# Designing a minibinder for 3-oxoacyl-[acyl-carrier protein] reductase

An asparagine stands out at this site on 3-oxoacyl-[acyl-carrier protein] reductase from leotiomyceta: a polar residue following glycine and alanines along a strand, close to a partly hydrophobic helix. An 88-residue minibinder is modelled against both strand and helix. All structures and outcomes here are computed predictions, and real binding may behave differently.

Target sequence: MASLEGKVIAVTGAASGIGRAVARECASRNARLALADVQRKQLEEFAKELESEGTEVTATVVDVSDSDSVDRWIGATIDHYGRLDGAANIAGIEGDEKVFLITTRSL

Starting binder: GKKFPSGRVLDFAFPENSSPEELRETFREFLEQNKEFLDEEEAEKLLEEVFSKNLSLDELIAEFIIILLLTAFPKGKSPVIFYIRSKQ

Modelled complex:
């Protein structure tokens, strides 16, 4: 019932597990999505599934331990949608917690 | 150098191998600790609806994140950034 329409949500770890479930639920509430994962095939298949159901979605292969790759992904997301409203950082890097600082002001 | 803005950062961490009941308690504590950034009354209402469902652990955590998204956006202008971590 409650809607995320008009929101752009970035999700890491989006090809499986918790990240996939978060992305699917955001889509069902009409969010626009930027999905990232290292698993190219699974990520692309999931994105096509969501697109077929009417969701605006991008899919990018990103290793979240590579901060330059993350920065490029976030920049491209903002370039594509014109905004970024939220980010769910779910990609597992056990033992080394990575902190994304996502900013709309830097752009 | 790159600037790092102040966003609303919500760091939901839960014990590895938590049961659904333990996750519920952890999430309720998280809501209480962050109530100034959330519509807590609406979050509790949505949380009760989630527990009326028979959800897998991953689905339950995803519903918690959605509750945070839905109840945090009305409370501020900054992007909402979540870190979702299991702890060993």
């Amino acid at each position: 019932m409650a809607s995320l329409e008009g929101k752009v949500i970035a999700v890491t770890g989006a090809a499986s597990g918790i990240g996939r479930a978060v992305a699917r639920e955001c889509a069902s509430r009409n969010a626009r999505l930027a999905l990232a994962d290292v698993q190219r095939k699974q990520l692309e298949e999931f994105a096509k599934e969501l697109e077929s159901e009417g969701t605006e979605v991008t899919a990018t292969v990103v290793d979240v331990s590579d901060s330059d790759s993350v920065d490029r992904w976030i920049g491209a997301t903002i370039d594509h949608y014109g905004r970024l409203d939220g980010a769910a950082n779910i990609a597992g890097i056990e033992g080394d917690e990575k902190v994304f600082l996502i900013t709309t002001r830097s752009l | 150098g790159k600037k790092f803005p102040s966003g609303r950062v919500l760091d939901f961490a839960f014990p590895e191998n938590s049961s659904p009941e333990e996750l519920r308690e952890t999430f309720r504590e998280f809501l209480e600790q962050n109530k100034e950034f959330l519509d807590e009354e609406e979050a509790e209402k949505l949380l009760e609806e989630v527990f009326s469902k028979n959800l897998s652990l991953d689905e339950l955590i995803a519903e918690f994140i959605i509750i945070l998204l839905l109840t945090a956006f009305p409370k501020g202008k900054s992007p909402v950034i979540f870190y979702i971590r299991s702890k060993q």

At the start, the binder's second strand pairs with the target backbone at Asp85, Ala87 and that asparagine, Asn89. Its third helix lies along the target helix from Ile18 to Arg29. Each round edits the baseline, meaning the best binder so far.

1. What does E63D+R85E do? Binder Glu63 sits near the like-charged target Glu25, while binder Arg85 forms a salt bridge with target Glu97. The predicted effect is negative, and the baseline stays. Asp63 keeps the charge conflict, and Glu85 trades the salt bridge for a backbone hydrogen bond with target Leu101. The pose shifts and binder Val80 loses its strand pairing, which may contribute to the drop.

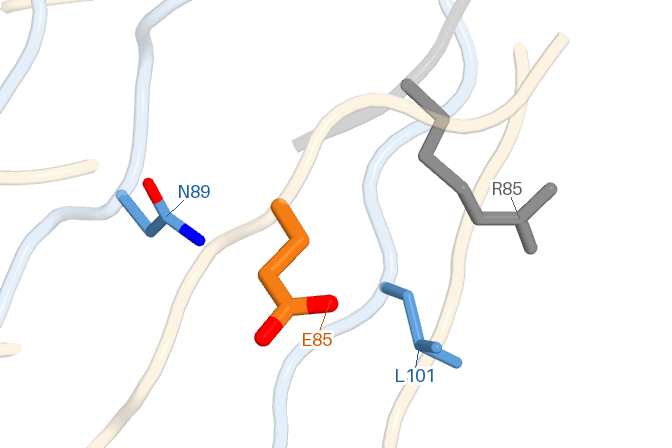
R85E near target Asn89 and Leu101, with the old binder laid onto the new pose, the old side chain gray, the new one orange and target residues blue. These views use one predicted model apiece and draw its polar contacts as dashes; the discussion ignores those that don't recur across predictions.

2. How does K3W+F14I+F73N+F82Y fare? Binder Lys3 and Phe14 have no steady target contacts. Phe73 rests against target Leu4, Lys7, Ile9 and Asp85, and Phe82 pairs with target Ala87 and Asn89. The variant ranks lower and is dropped. In a shifted pose, Trp3 reaches target Asp71, Ile74 and Ile78, Ile14 and Asn73 lack steady partners, and Tyr82 pairs with target Phe100 instead. The new contacts apparently cannot replace the original packing and strand pairing.

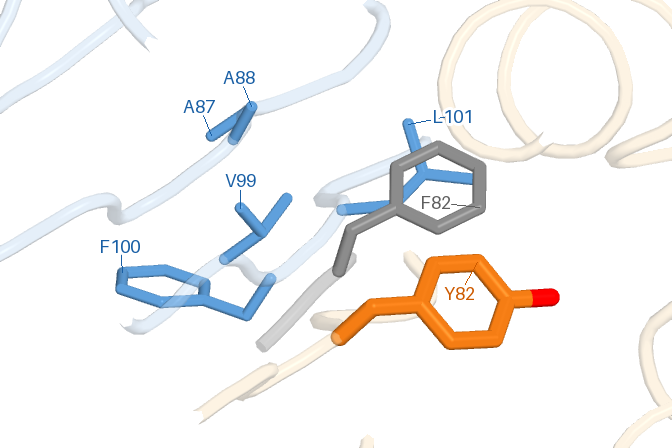
F82Y with target Ala87, Ala88, Phe100 and Leu101.

3. What happens with I61R+A62S? On the binder helix, Ile61 touches target Ile18, and Ala62 nestles against target Ala21 and Val22. The pair is expected to reduce affinity sharply and is not kept. Both new residues meet target Ile18 as the pose moves, and binder Asp58 loses its contact there. Polar side chains probably suit this hydrophobic patch poorly, though neither edit is tested alone.

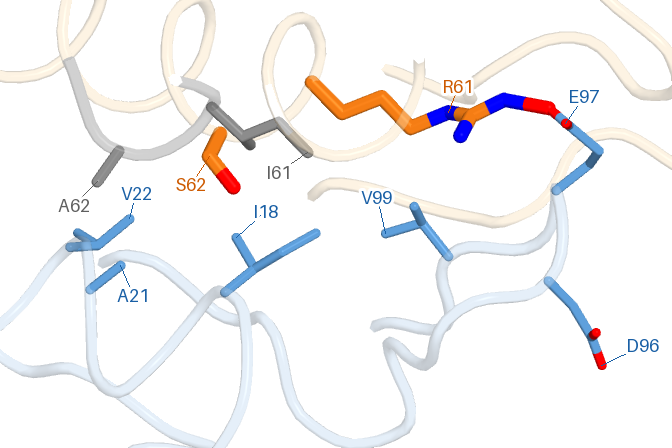
I61R+A62S with target Ile18, Ala21, Val22 and Glu97.

4. Where does K3E+I61W+I66L+V80N lead? Binder Lys3 has no steady partner, Ile61 touches target Ile18, Ile66 contacts target Glu25, Cys26 and Arg29, and Val80 pairs with target Asp85 and Ala87. The design ranks lower, so the baseline stands. The pose shifts, with Trp61 still on target Ile18, Leu66 keeping only target Arg29, and Asn80 unpaired. Asparagine favors strands less than valine does, which could be part of the cause.

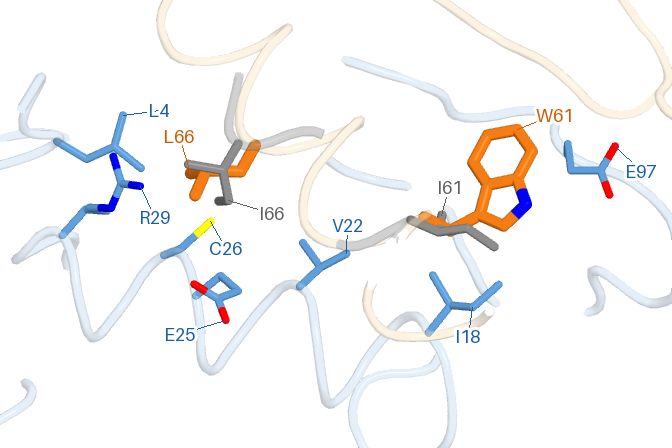
I61W+I66L with target Ile18, Val22, Glu25, Cys26 and Arg29.

5. What about Y83N alone? Tyr83, on the binder strand, lies against target Asn89 and Val99. The edit is expected to enhance affinity greatly, and it enters the baseline. Asn83 hydrogen-bonds to target Asn89 and the backbone of Ile102, and touches Leu101. Elsewhere, binder Ile65 gains a contact with target Ile90. A smaller side chain may let the strand settle where the bulky ring fits awkwardly.

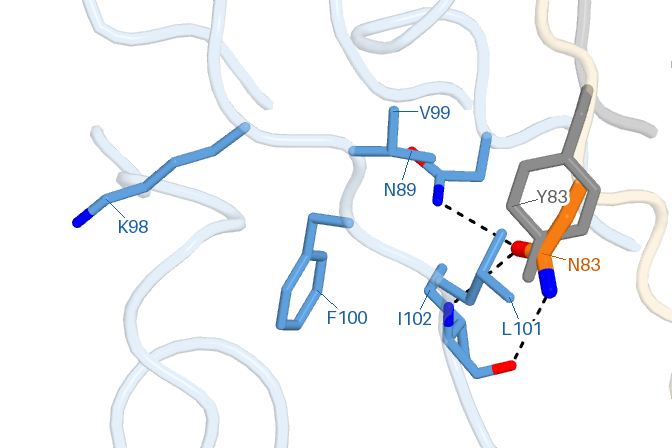
Y83N with target Asn89, Val99, Leu101 and Ile102.

6. What does N83V change? Binder Asn83 has the hydrogen bonds to target Asn89 and Ile102 just described. The variant ranks about the same, and asparagine stays. In a shifted pose, Val83 pairs with the backbone of target Asn89 and touches Ile90. Since valine does as well without a polar side chain, the previous gain may owe more to removing tyrosine than to asparagine's particular bonds.

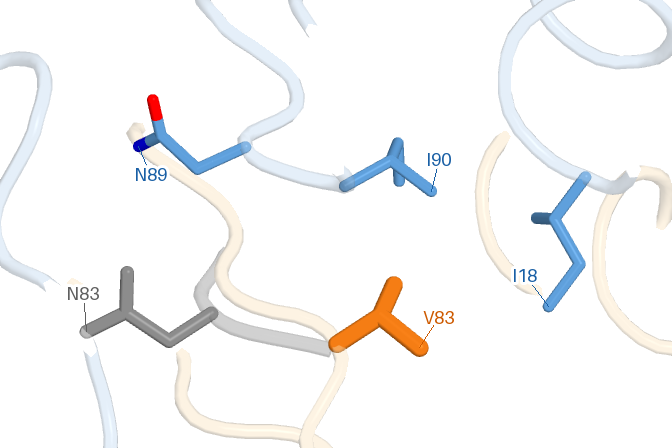
N83V near target Ile18, Asn89 and Ile90, with the old binder laid onto the new pose.

7. How does G7P+F82I compare? Binder Gly7, in a loop, only grazes target Thr104 and Leu107, while Phe82 pairs with target Ala87 and Asn89. The predicted effect is positive, and both edits carry forward. Pro7 rests on target Thr104, Ile82 keeps the pairing, and a shift in pose brings binder Ala62 back against target Ala21 and Val22. Proline may stiffen the loop and beta-branched isoleucine may steady the strand, but their shares cannot be separated.

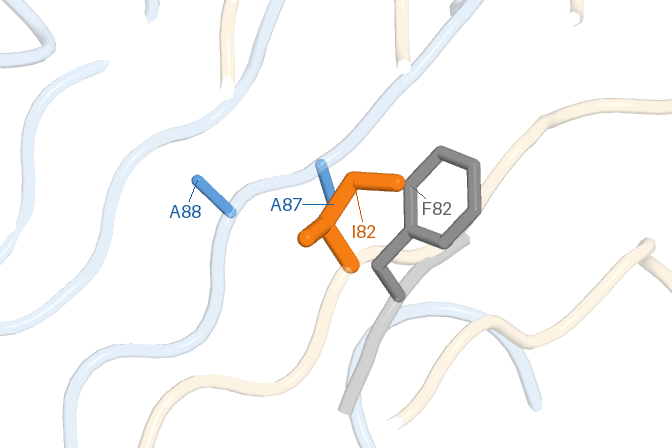
F82I beside target Ala87 and Ala88.

8. What follows from F4L? Phe4, in a binder loop, has no lasting target contact in this baseline. Predicted affinity is essentially unchanged, so phenylalanine remains. Leu4 does reach target Ile78 and Leu107, but these hydrophobic contacts seem to add little.

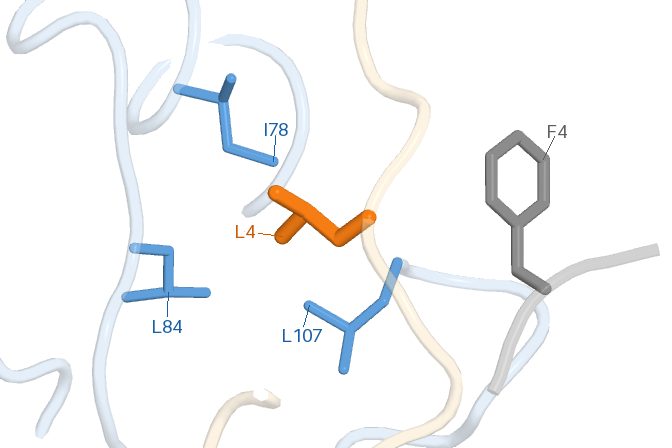
F4L near target Ile78, Leu84 and Leu107, with the old binder laid onto the new pose.

9. How does the interface respond to L70D? Binder Leu70 touches target Ala2 and Leu4. The predicted effect is neutral, and the edit is not adopted. Asp70 keeps the contact with Ala2, while binder Ile66 picks up Leu4. That compensation, along with a possibly exposed setting by the target's chain end, may explain why a charge is tolerated.

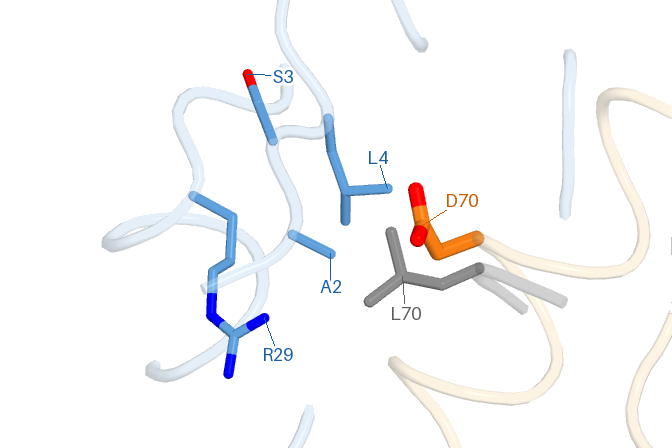
L70D with target Ala2, Ser3, Leu4 and Arg29.

10. What comes of E63Q+I65V+I66V+F73I? Binder Glu63 forms a salt bridge with target Arg29 but also lies against Glu25. Binder Ile65 touches target Val22, Ile66 meets target Glu25, Cys26 and Arg29, and Phe73 covers target Leu4, Lys7, Ile9, Asp85 and Gly86. The set ranks higher and becomes the baseline. Gln63 hydrogen-bonds to target Glu25, both valines touch target Val22, and Ile73 retains target Lys7 and Asp85. Relief of charge repulsion is a plausible reason, as is a better fit from smaller hydrophobic side chains, but no edit is isolated.

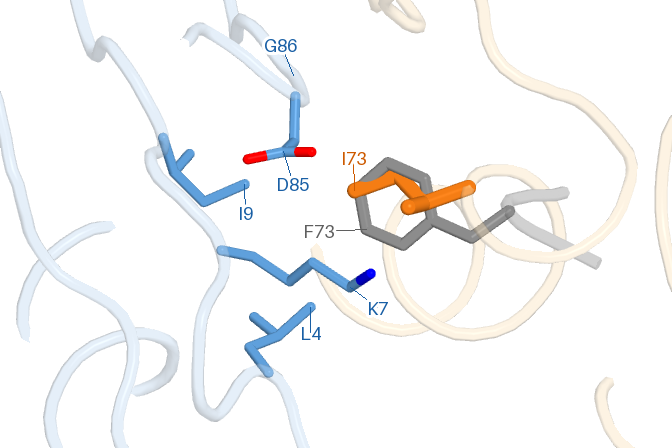
F73I with target Leu4, Lys7, Ile9, Asp85 and Gly86.

11. What is the effect of I61L? Binder Ile61 still leans on target Ile18. The variant ranks level with the baseline, which is retained. Leu61 makes the same contact, suggesting that either shape of this medium-sized hydrophobic side chain will serve.

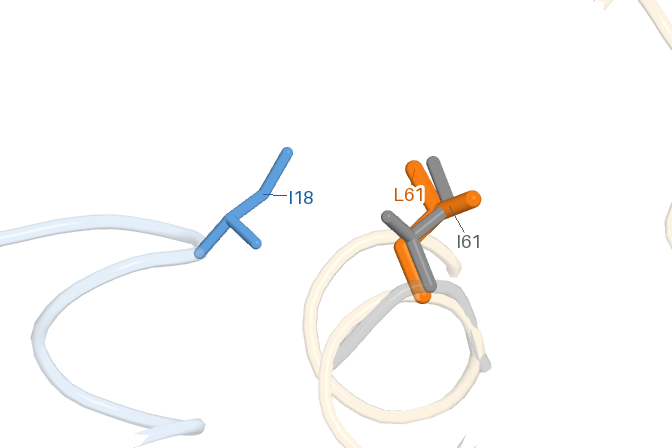
I61L beside target Ile18.

12. How does F4N turn out? Binder Phe4 now rests against target Leu107. Little change in affinity is expected, and the edit is set aside. Asn4 only brushes that leucine. Together with round 8, this suggests that the position contributes little.

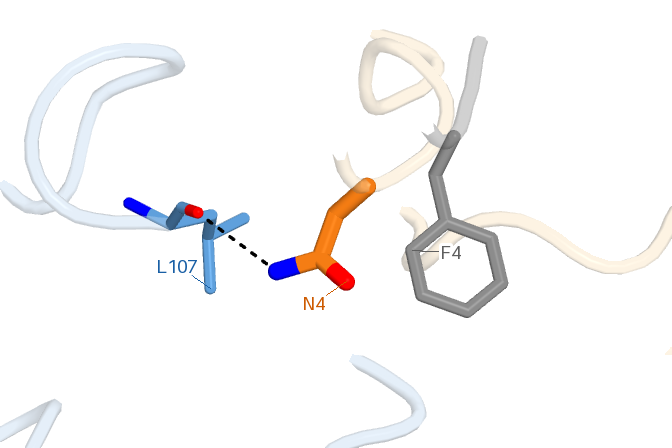
F4N beside target Leu107.

13. What does A62L+Q63H+L69R+I73T bring? Binder Ala62 sits against target Ala21 and Val22, Gln63 bonds to target Glu25, Leu69 touches target Gly86, and Ile73 meets target Lys7 and Asp85. The predicted effect is strongly negative, and nothing is kept. The binder cannot be placed reliably, so there are no new contacts to interpret. Crowding at position 62 or a buried charge at 69 are possible causes.

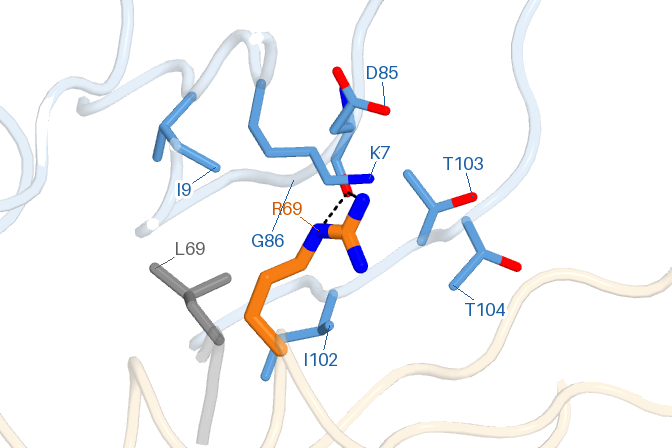
L69R with target Lys7, Ile9, Asp85 and Gly86.

14. Where does I81V land? Ile81, on the binder strand, makes only glancing contact with target Ala87 and Ile102. The ranking hardly moves, and isoleucine stays. Val81 sits against target Ala87. Both residues are beta-branched and favor strands, which probably makes them interchangeable here.

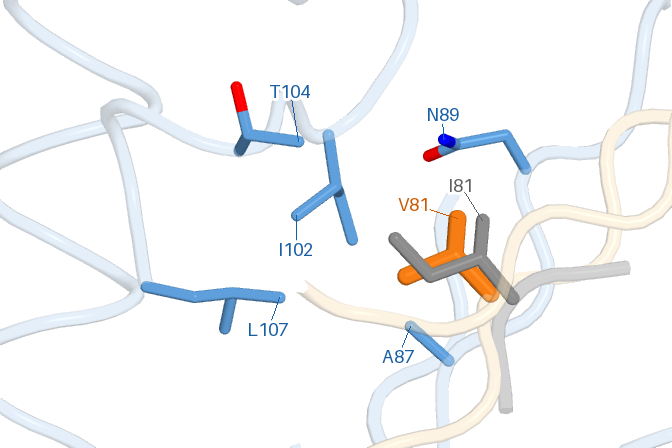
I81V with target Ala87, Asn89 and Ile102.

15. What results from A62E+L69K? Binder Ala62 faces target Ala21 and Val22, and binder Leu69 lies over target Gly86. The design ranks far lower and is discarded. Again, no dependable pose emerges. Both edits put long, charged side chains at nonpolar contacts, where shedding water is likely to be costly, and either or both could be responsible.

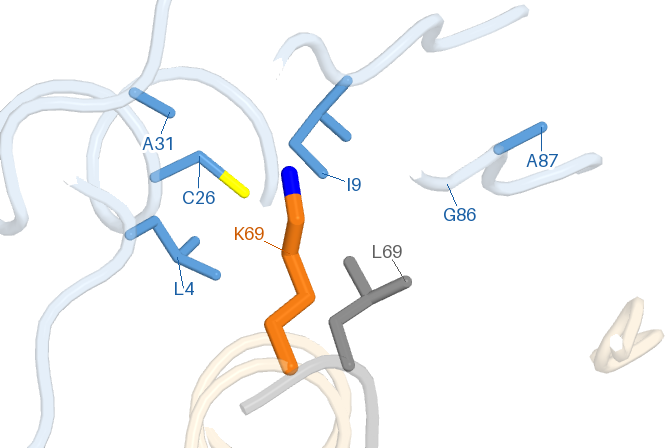
L69K near target Leu4, Ile9, Cys26 and Gly86, with the variant laid onto the earlier design's pose.

16. How does V80L perform? Binder Val80 makes backbone hydrogen bonds with target Asp85 and Ala87. The predicted effect is neutral, and valine remains. Leu80 preserves those bonds, unlike the asparagine in round 4's combination, so intact pairing may matter more than the exact hydrophobic side chain.

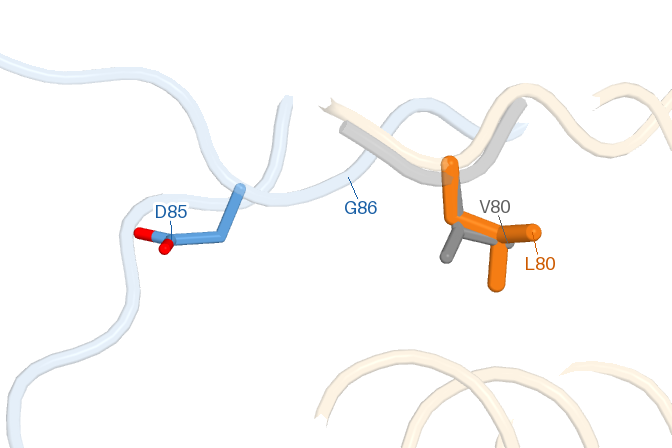
V80L beside target Asp85 and Gly86.

The best design overall comes from round 10 and carries G7P+E63Q+I65V+I66V+F73I+F82I+Y83N. It ranks far higher than the start, and its interface is predicted with confidence.

Final binder: GKKFPSPRVLDFAFPENSSPEELRETFREFLEQNKEFLDEEEAEKLLEEVFSKNLSLDELIAQFVVILLLTAIPKGKSPVIINIRSKQ

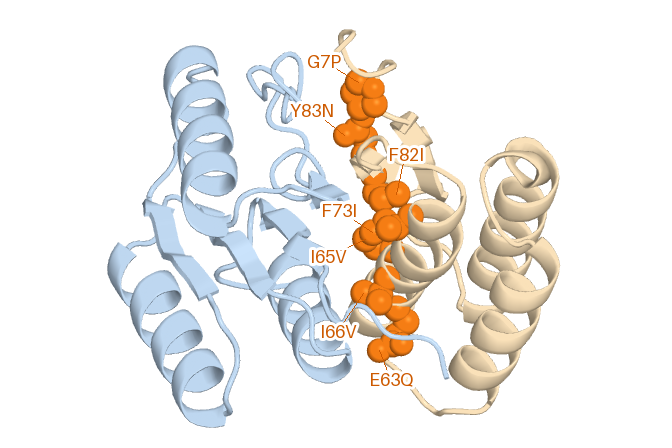
The whole final complex, with the target pale blue, the binder pale orange and side chains that differ from the start as orange spheres.

The predictions favor a binder that combines a paired strand with a closely fitting helix. On the strand, binder Val80 and Ile82 bond to the backbone of target Asp85, Ala87 and Asn89, while Ile84 touches target Ile90 and Ile93. Aliphatic side chains suit these positions. Position 83 gives the clearest single lesson: asparagine is strongly preferred to tyrosine, and valine does about as well as asparagine.

On the helix, the favored pattern is isoleucine or leucine at 61 against target Ile18, alanine at 62, and valines at 65 and 66 around target Val22. Neutral Gln63 faces target Glu25, hydrophobic Leu69 and Ile73 lie by target Gly86 and Asp85, and Pro7 adds a loop contact with target Thr104. Most of these preferences come from combined edits and are less certain. Binder positions 4 and 70 appear forgiving. The predictions argue against combinations that enlarge Ala62, put charge at 61 or 69, make 73 polar, or pull the strand out of its pairing.